Antibody edits at the surface of an ImmA/IrrE peptidase

The antibody Fv studied here covers a largely helical surface of a Corynebacterium ImmA/IrrE family metallo-endopeptidase, where hydrophobic side chains lie among charged and polar ones.

Target: MTKSLHDLATLHHIHITWHTGGPKGAWLPSTRQISLRADMSDTQTLCTLAHELGHALQRHHACSDGKQERQADKWAANTLITIDEYAQAELLHDGHPGAIADELGVTRHLVEAWQSIYENQLTLRKAA

Starting design: VH: EVQLVESGGGLVQPGKSLKLSCEASGFTDSRYIDHWVRQAPGRGLESVAYIRSSGSNPKYADAVKGRFTVSRDNAKNLLFLQMNILKSEDTAMYYCARREFLITYWGQGTMVTVSS VL: DIQMTQSPSSLPASLGDRVTINCQASQDIDQNLNWYQQKPGKAPKLLIYYGYILADGVPSRFSGSGSGRDSSFTISSLESEDIGSYYCQQYLVDPVTFGPGTKLEIK

The two are predicted to dock like this:
């Protein structure tokens, strides 16, 4: 259950709705809504909600560009993955992104986003 | 409504042991990290120990390593801090804190005084 | 561990003043930073998380900014209830670590 993310949305007057078909999620700034696709796994739903909250809390446009997509991924990665959790999962699974994602309960895409942000810091923590 | 309540503090002589407890209620998220954070009188906040919701791989501040043990009873929603070989510098208010993603919740604290 | 520093350590101010507290981390923490207020004898109270997001019930006169190694916390117009100690805290790397604190006083 992602109660704390739902509470965060409520605190900022962001309404979560559900849709069928189409994109996994959408941030709709004109109505302050996040819409999530109903047919996703719990993991996909969690990561999609975090990504769309990243758009909403950073006040992104409805038609986000590549920079805004990276900023939303960064917010989701910072929210869902800690460096210590990642380091342990990476060691256990010998760096395989899919296995790391399963261990952390997030999507592979989010693991890859996290890696691109924190790669140098992770190297320093492993050496220690 | 979420709540964290510490207990088990008190006055204890140097070299003795004390076990603190923290009861969590009203939480529904399954992924979180629990910390014990202490504050010596007139001093700042210091992380002492932490443990993930799974109970695996607890970590400790250097000042307490080898003397303190953090553990959990997930069936009872309890977090523990076993404090052995207590020293006067361990005198502090001890808080439990739970971080769920970005939001951290705190208990009210329990006072530990180590004095002869 | 990530070392955190704060400046100033003590900040006398008058009611209505704009107050700014600075926080520095020993490495890049991005926006993984909280700000806390603590009253004497009380548990710390979360004011701001992720560098700038106001916690539940926190007045809009409080704000946070910055990222990376440098962050700041601002009270736009000081009120008497704002007196206390303020701490920054990083949560990128466990254990979480705190700045040494800033004591805000009425002069």
């Amino acid at each position: 259950m992602t109660k704390s993310l739902h509470d965060l949305a409520t605190l900022h007057h962001i309404h979560i709705t559900w849709h069928t078909g189409g994109p996994k999620g959408a941030w709709l700034p004109s109505t302050r809504q996040i819409s999530l696709r109903a047919d996703m796994s719990d993991t996909q739903t969690l990561c999609t909600l975090a990504h769309e909250l990243g758009h909403a809390l950073q006040r992104h446009h409805a038609c986000s560009d590549g920079k805004q997509e990276r900023q939303a991924d960064k917010w989701a990665a910072n929210t869902l993955i800690t460096i210590d959790e990642y380091a342990q999962a990476e060691l256990l699974h010998d760096g395989h992104p899919g296995a790391i994602a399963d261990e952390l309960g997030v999507t592979r895409h989010l693991v890859e986003a996290w890696q691109s942000i924190y790669e140098n810091q992770l190297t320093l923590r492993k050496a220690a | 409504e979420v709540q964290l309540v510490e207990s088990g503090g008190g006055l204890v002589q140097p070299g003795k042991s004390l076990k603190l407890s923290c009861e969590a209620s009203g939480f529904t998220d399954s992924r979180y990290i629990d910390h014990w954070v202490r504050q010596a009188p007139g001093r700042g906040l210091e992380s002492v120990a932490y443990i993930r919701s799974s109970g695996s791989n607890p970590k400790y501040a250097d000042a307490v390593k080898g003397r303190f043990t953090v553990s959990r009873d997930n069936a009872k929603n309890l977090l523990f801090l076993q404090m052995n070989i207590l020293k006067s510098e361990d005198t502090a208010m001890y808080y439990c804190a739970r971080r769920e993603f970005l939001i951290t919740y705190w208990g009210q604290g329990t006072m530990v005084t180590v004095s002869s | 561990d990530i070392q955190m520093t704060q400046s100033p350590s003590s900040l006398p101010a008058s009611l209505g003043d704009r107050v700014t507290i600075n926080c520095q981390a020993s490495q890049d923490i991005d926006q993984n930073l909280n700000w806390y207020q603590q009253k004497p004898g009380k548990a710390p109270k979360l004011l701001i998380y992720y560098g700038y997001i106001l916690a539940d019930g926190v007045p809009s006169r409080f704000s946070g900014s910055g990222s990376g190694r440098d962050s700041s916390f601002t009270i736009s117009s000081l009120e008497s209830e704002d007196i206390g100690s303020y701490y920054c805290q990083q949560y990128l790397v466990d254990p979480v670590t705190f700045g040494p604190g800033t004591k805000l006083e009425i002069k």

HC and LC mark the binder's heavy and light chains, each numbered sequentially; residues without a chain label belong to the target. Each variant is compared with the parent, the best design so far. Every structure and outcome reflects a computer prediction, not a laboratory measurement.

What does HC Asp29Phe + LC Asp94Ser do to the strength of the complex?

Result: It is predicted to weaken it greatly. HC Asp29 hydrogen-bonds to Ser4 and the nearby backbone, which a phenylalanine side chain cannot do. LC Asp94 makes a backbone hydrogen bond to Asp84, despite their like charges. The variant has no reliable pose, and either edit could be responsible.

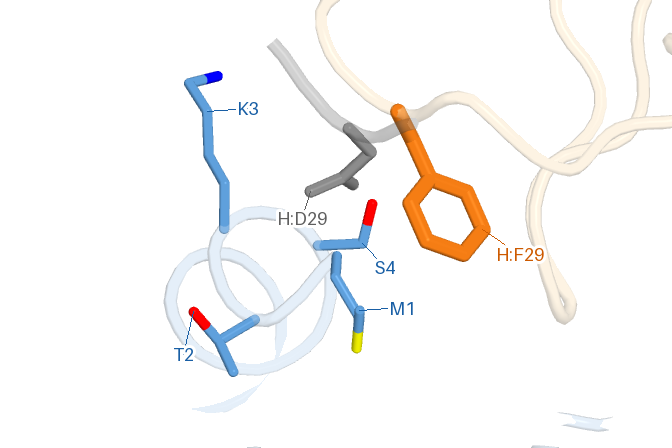
HC Asp29Phe beside Met1, Thr2, Lys3 and Ser4, with the old side chain gray, the new one orange and target residues blue. Dashes in these pictures mark polar contacts in a single prediction; some don't hold up in repeat predictions, and the text doesn't count them.

Does LC Asp28Gln + LC Asp30Glu + LC Ala55Thr show enhanced affinity over the parent?

Result: No, predicted affinity is comparable, so the parent stays. LC Gln28 keeps the backbone hydrogen bond to Gln121. LC Glu30 preserves the salt bridge to Lys74 but drops a hydrogen bond to Asn78, while LC Thr55 only grazes His12.

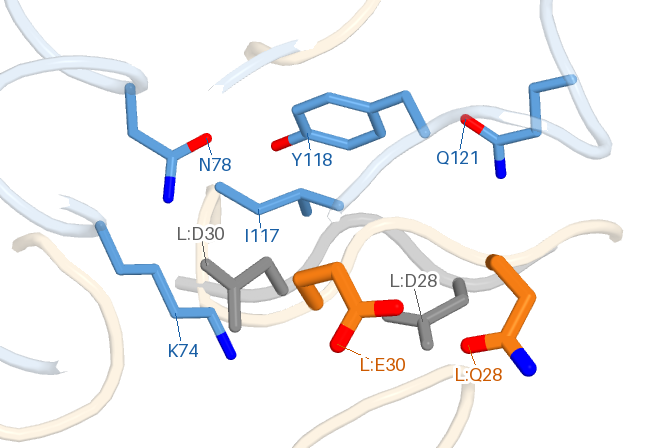
LC Asp30Glu and LC Asp28Gln with Lys74, Asn78, Ile117, Tyr118 and Gln121.

Would LC Asn32Asp + LC Leu54Tyr + LC Asp94Trp bind any differently from the parent?

Result: Yes, far more weakly in the model, which cannot place the variant with confidence. LC Asn32, hydrogen-bonded to Tyr118 in the parent, becomes charged. Large rings replace LC Leu54 near His12 and LC Asp94 near Asp84. Charge or crowding may be the cause.

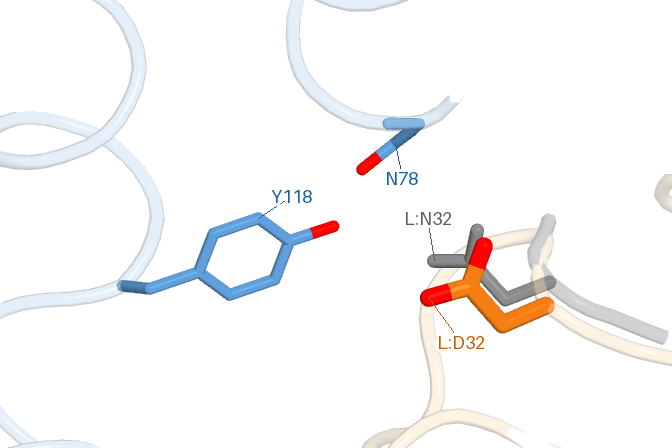
LC Asn32Asp, overlaid on the parent's pose, with Asn78 and Tyr118.

Does LC Asn32Pro + LC Leu92Val + LC Asp94Tyr improve complementarity with the target?

Result: No, predicted binding worsens, and the pose is uncertain. Proline cannot reproduce the hydrogen bond from LC Asn32 to Tyr118, and valine shortens LC Leu92, which rests against the same ring. With LC Asp94 also replaced, the effects cannot be separated.

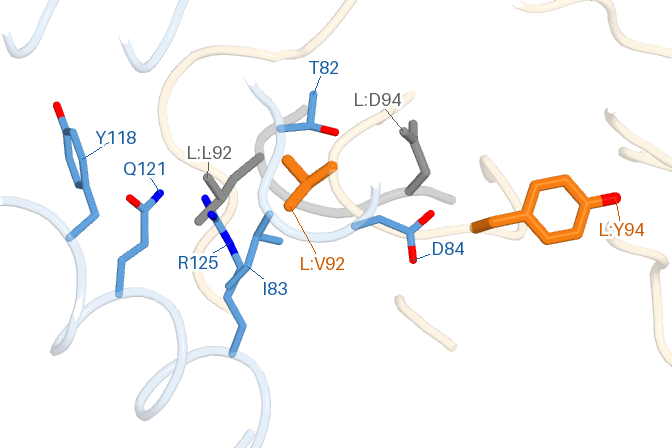
LC Leu92Val and LC Asp94Tyr with Ile83, Asp84, Tyr118 and Gln121.

Does LC Asp30Glu + LC Ala55Leu bind less or more avidly than the parent?

Result: More avidly, by prediction, and it becomes the parent. The longer LC Glu30 keeps the Lys74 salt bridge and trades the Asn78 hydrogen bond for packing against Lys74, Ile117 and Tyr118. LC Leu55 brushes Leu11. Elsewhere, HC Arg52 gains a salt bridge to Asp84, and HC Phe101 reaches Met1 and Leu5. LC Glu30 brought no gain with its earlier companions, so it cannot take sole credit.

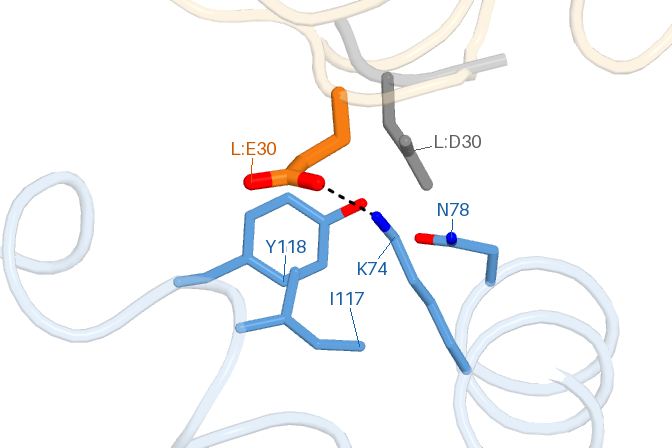
LC Asp30Glu with Lys74, Asn78, Ile117 and Tyr118.

What does LC Asp56Arg + LC Asp94Ser do to affinity for the target?

Result: It lowers predicted affinity sharply, leaving no dependable pose. LC Asp56 lightly contacts Leu11, His12 and His13, where arginine adds length and reverses the charge. Serine should relieve repulsion from Asp84, yet every variant replacing LC Asp94 has fared worse, always alongside other edits.

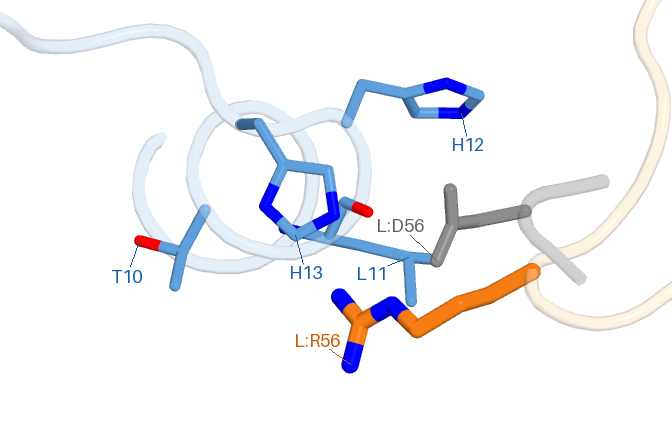
LC Asp56Arg, overlaid on the parent's pose, with Leu11, His12 and His13.

What does HC Asp29Gln + LC Leu54Ile do to the strength of the complex?

Result: The model has it much weaker, with its placement unresolved. Glutamine can form hydrogen bonds, but it is longer than HC Asp29 and neutral, so it may fit poorly at Ser4 near the start of a helix. LC Leu54 hardly meets His12, though a branched isoleucine could disturb its loop.

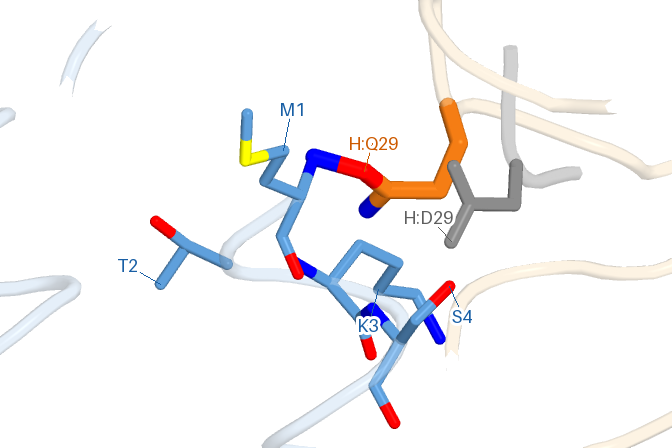
HC Asp29Gln with Met1, Thr2, Lys3 and Ser4.

Does HC Arg52Tyr + HC Leu102Val + LC Leu55Phe show enhanced affinity over the parent?

Result: No, computed affinity is greatly diminished. HC Tyr52 gives up the Asp84 salt bridge, instead lying against Glu85 and hydrogen-bonding to its backbone. The shorter HC Val102 contacts Thr79 in place of Trp75. LC Phe55 makes no lasting contact, and LC Tyr49 leaves His12. Reduced packing against these rings may contribute.

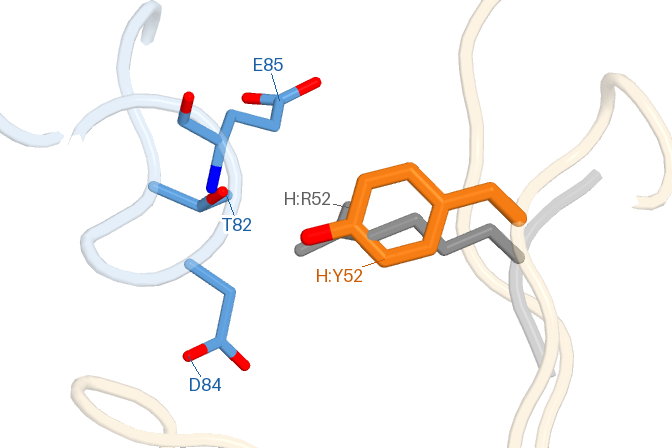
HC Arg52Tyr with Thr82, Asp84 and Glu85.

Would LC Gln27Ile + LC Asp28Thr + LC Ile53Phe bind any differently from the parent?

Result: Yes, it is expected to bind much more weakly, and no clear pose emerges. LC Gln27 and the LC Asp28 backbone both hydrogen-bond to Gln121, while LC Ile53 sits against Leu57. Isoleucine removes a polar partner for Gln121, and phenylalanine may be too bulky beside Leu57.

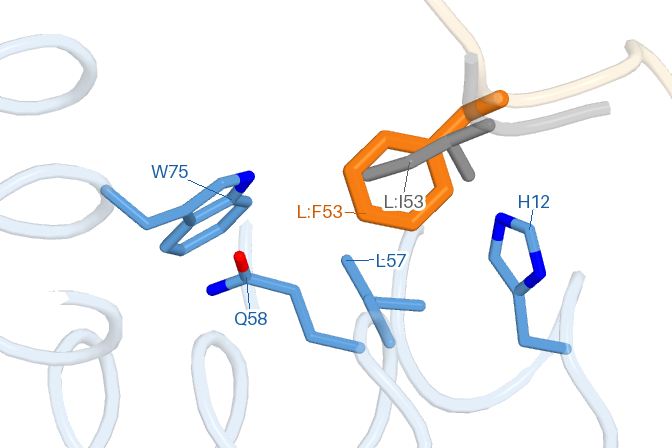
LC Ile53Phe with His12, Leu57, Gln58 and Trp75.

Does HC Arg31His + LC Tyr50Arg + LC Leu54Ile improve complementarity with the target?

Result: No, modelled binding worsens greatly, without a trustworthy pose. HC Arg31 pairs with Glu85 and hydrogen-bonds to the Leu80 backbone, a reach histidine probably lacks. LC Tyr50 lies against Trp75 and hydrogen-bonds to Asn78; arginine removes that ring and brings positive charge near Lys74. The share of LC Leu54Ile is unknown.

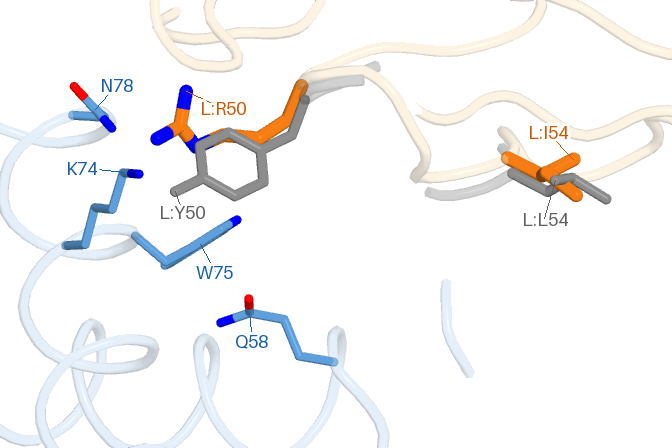
LC Tyr50Arg and LC Leu54Ile, overlaid on the parent's pose, with Lys74, Trp75 and Asn78.

Does HC Phe101Ala + LC Asn32Leu + LC Tyr91Ser bind less or more avidly than the parent?

Result: More avidly, the model predicts, and all three edits carry forward. HC Phe101 contacts Met1, Ser4, Leu5, Thr79 and Leu80, whereas alanine only skims Met1 and Thr79. LC Leu32 exchanges the Tyr118 hydrogen bond for packing against Asn78. Neither residue at LC 91 holds a target contact, and HC Arg52 loses its salt bridge. These contacts do not explain the gain, though smaller side chains might let the loops settle better.

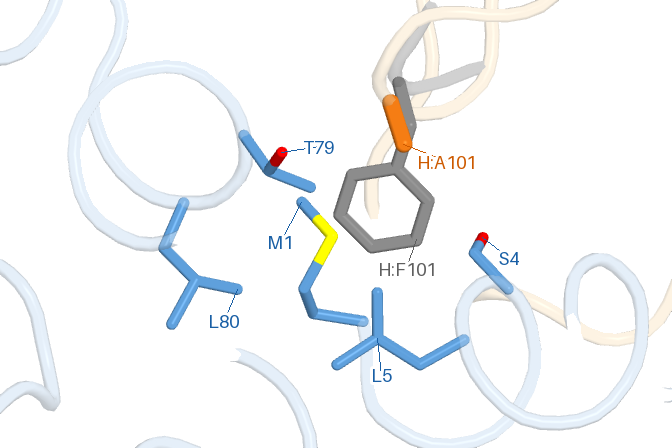
HC Phe101Ala with Met1, Ser4, Leu5, Thr79 and Leu80.

What does LC Tyr50Leu + LC Leu55Pro + LC Val93Leu do to affinity for the target?

Result: Predicted affinity falls steeply, and the variant cannot be placed reliably. Leucine lacks the ring and hydroxyl that LC Tyr50 offers Trp75 and Asn78. LC Leu55 and LC Val93 make only glancing contacts with His12 and Ile83, but proline could also reshape the loop.

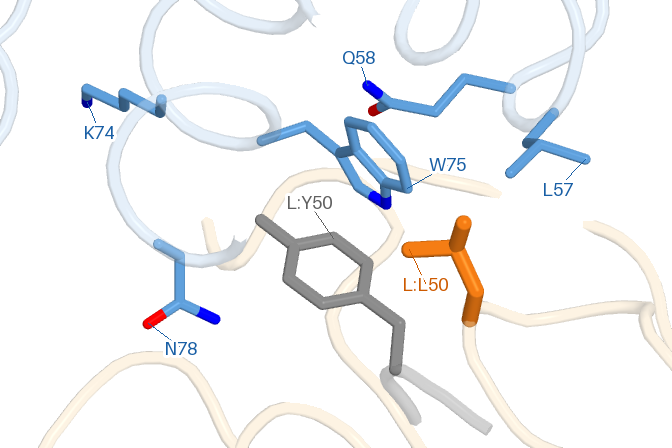
LC Tyr50Leu with Lys74, Trp75 and Asn78.

What does LC Tyr52Ser do to the strength of the complex?

Result: It strengthens the predicted complex and gives the next parent. LC Tyr52 leans on Gln58 and hydrogen-bonds to it, while serine has no persistent target contact. This lone edit earns the credit, although the lost contacts do not explain why it helps.

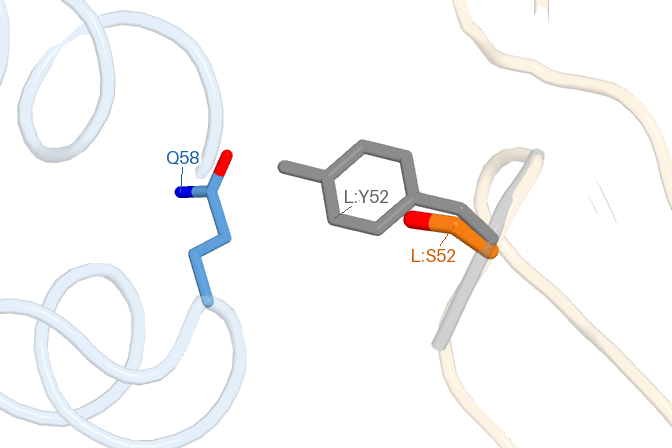
LC Tyr52Ser with Gln58.

Does HC Arg52Asn + HC Leu102Glu + LC Tyr49Ile show enhanced affinity over the parent?

Result: No, predicted affinity is far lower, and the pose is in doubt. Glutamate puts a charge where HC Leu102 nestles against Trp75 and Thr79, which is probably costly. Isoleucine cannot make the hydrogen bond from framework residue LC Tyr49 to His12. HC Arg52 only lightly contacts Asp84, Glu85 and Gln88 in this parent.

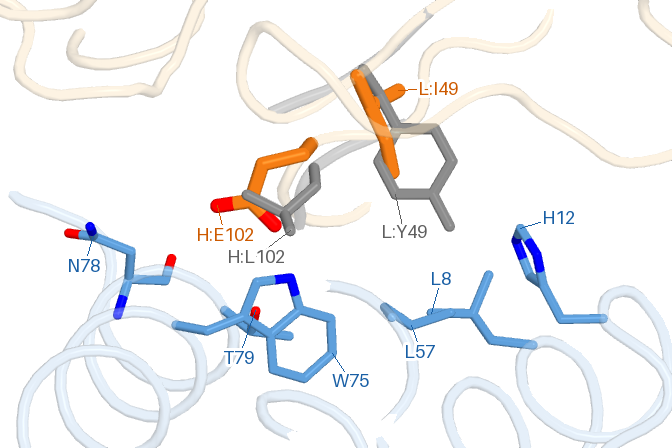
LC Tyr49Ile and HC Leu102Glu, overlaid on the parent's pose, with His12, Trp75 and Thr79.

The best design overall carries HC Phe101Ala + LC Asp30Glu + LC Asn32Leu + LC Tyr52Ser + LC Ala55Leu + LC Tyr91Ser. It is predicted to bind far better than the starting design, with a confidently modelled interface.

Final design: VH: EVQLVESGGGLVQPGKSLKLSCEASGFTDSRYIDHWVRQAPGRGLESVAYIRSSGSNPKYADAVKGRFTVSRDNAKNLLFLQMNILKSEDTAMYYCARREALITYWGQGTMVTVSS VL: DIQMTQSPSSLPASLGDRVTINCQASQDIEQLLNWYQQKPGKAPKLLIYYGSILLDGVPSRFSGSGSGRDSSFTISSLESEDIGSYYCQQSLVDPVTFGPGTKLEIK

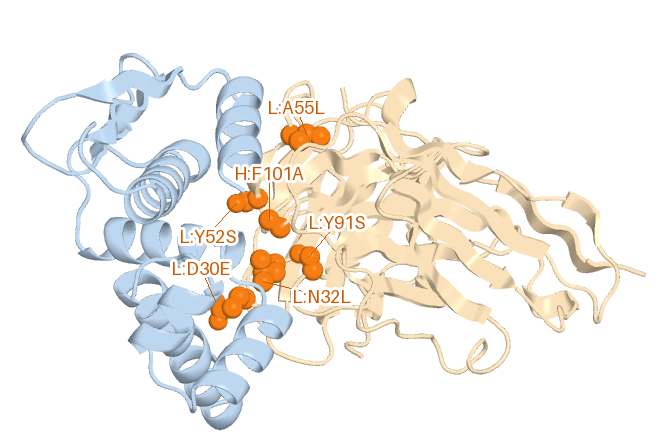
The final complex, with the target pale blue, the binder pale orange and the changed side chains as orange spheres.

For this target, the predictions favor covering Trp75, Asn78 and Thr79 with tyrosine at LC 50 and leucines at HC 102 and LC 32. Around them, they favor an acid at LC 30 for Lys74, arginine at HC 31 for Glu85, a short acid at HC 29 for Ser4, tyrosine at LC 49 for His12 and isoleucine at LC 53 for Leu57. Small side chains suit LC 52 and, in combination, HC 101 and LC 91, so more contact is not always better.

The predictions argue against putting charge beside Trp75, removing the polar anchors, or replacing LC Asp94 merely because it faces another acid. These cautions come from combined edits, so the role of each position remains an inference.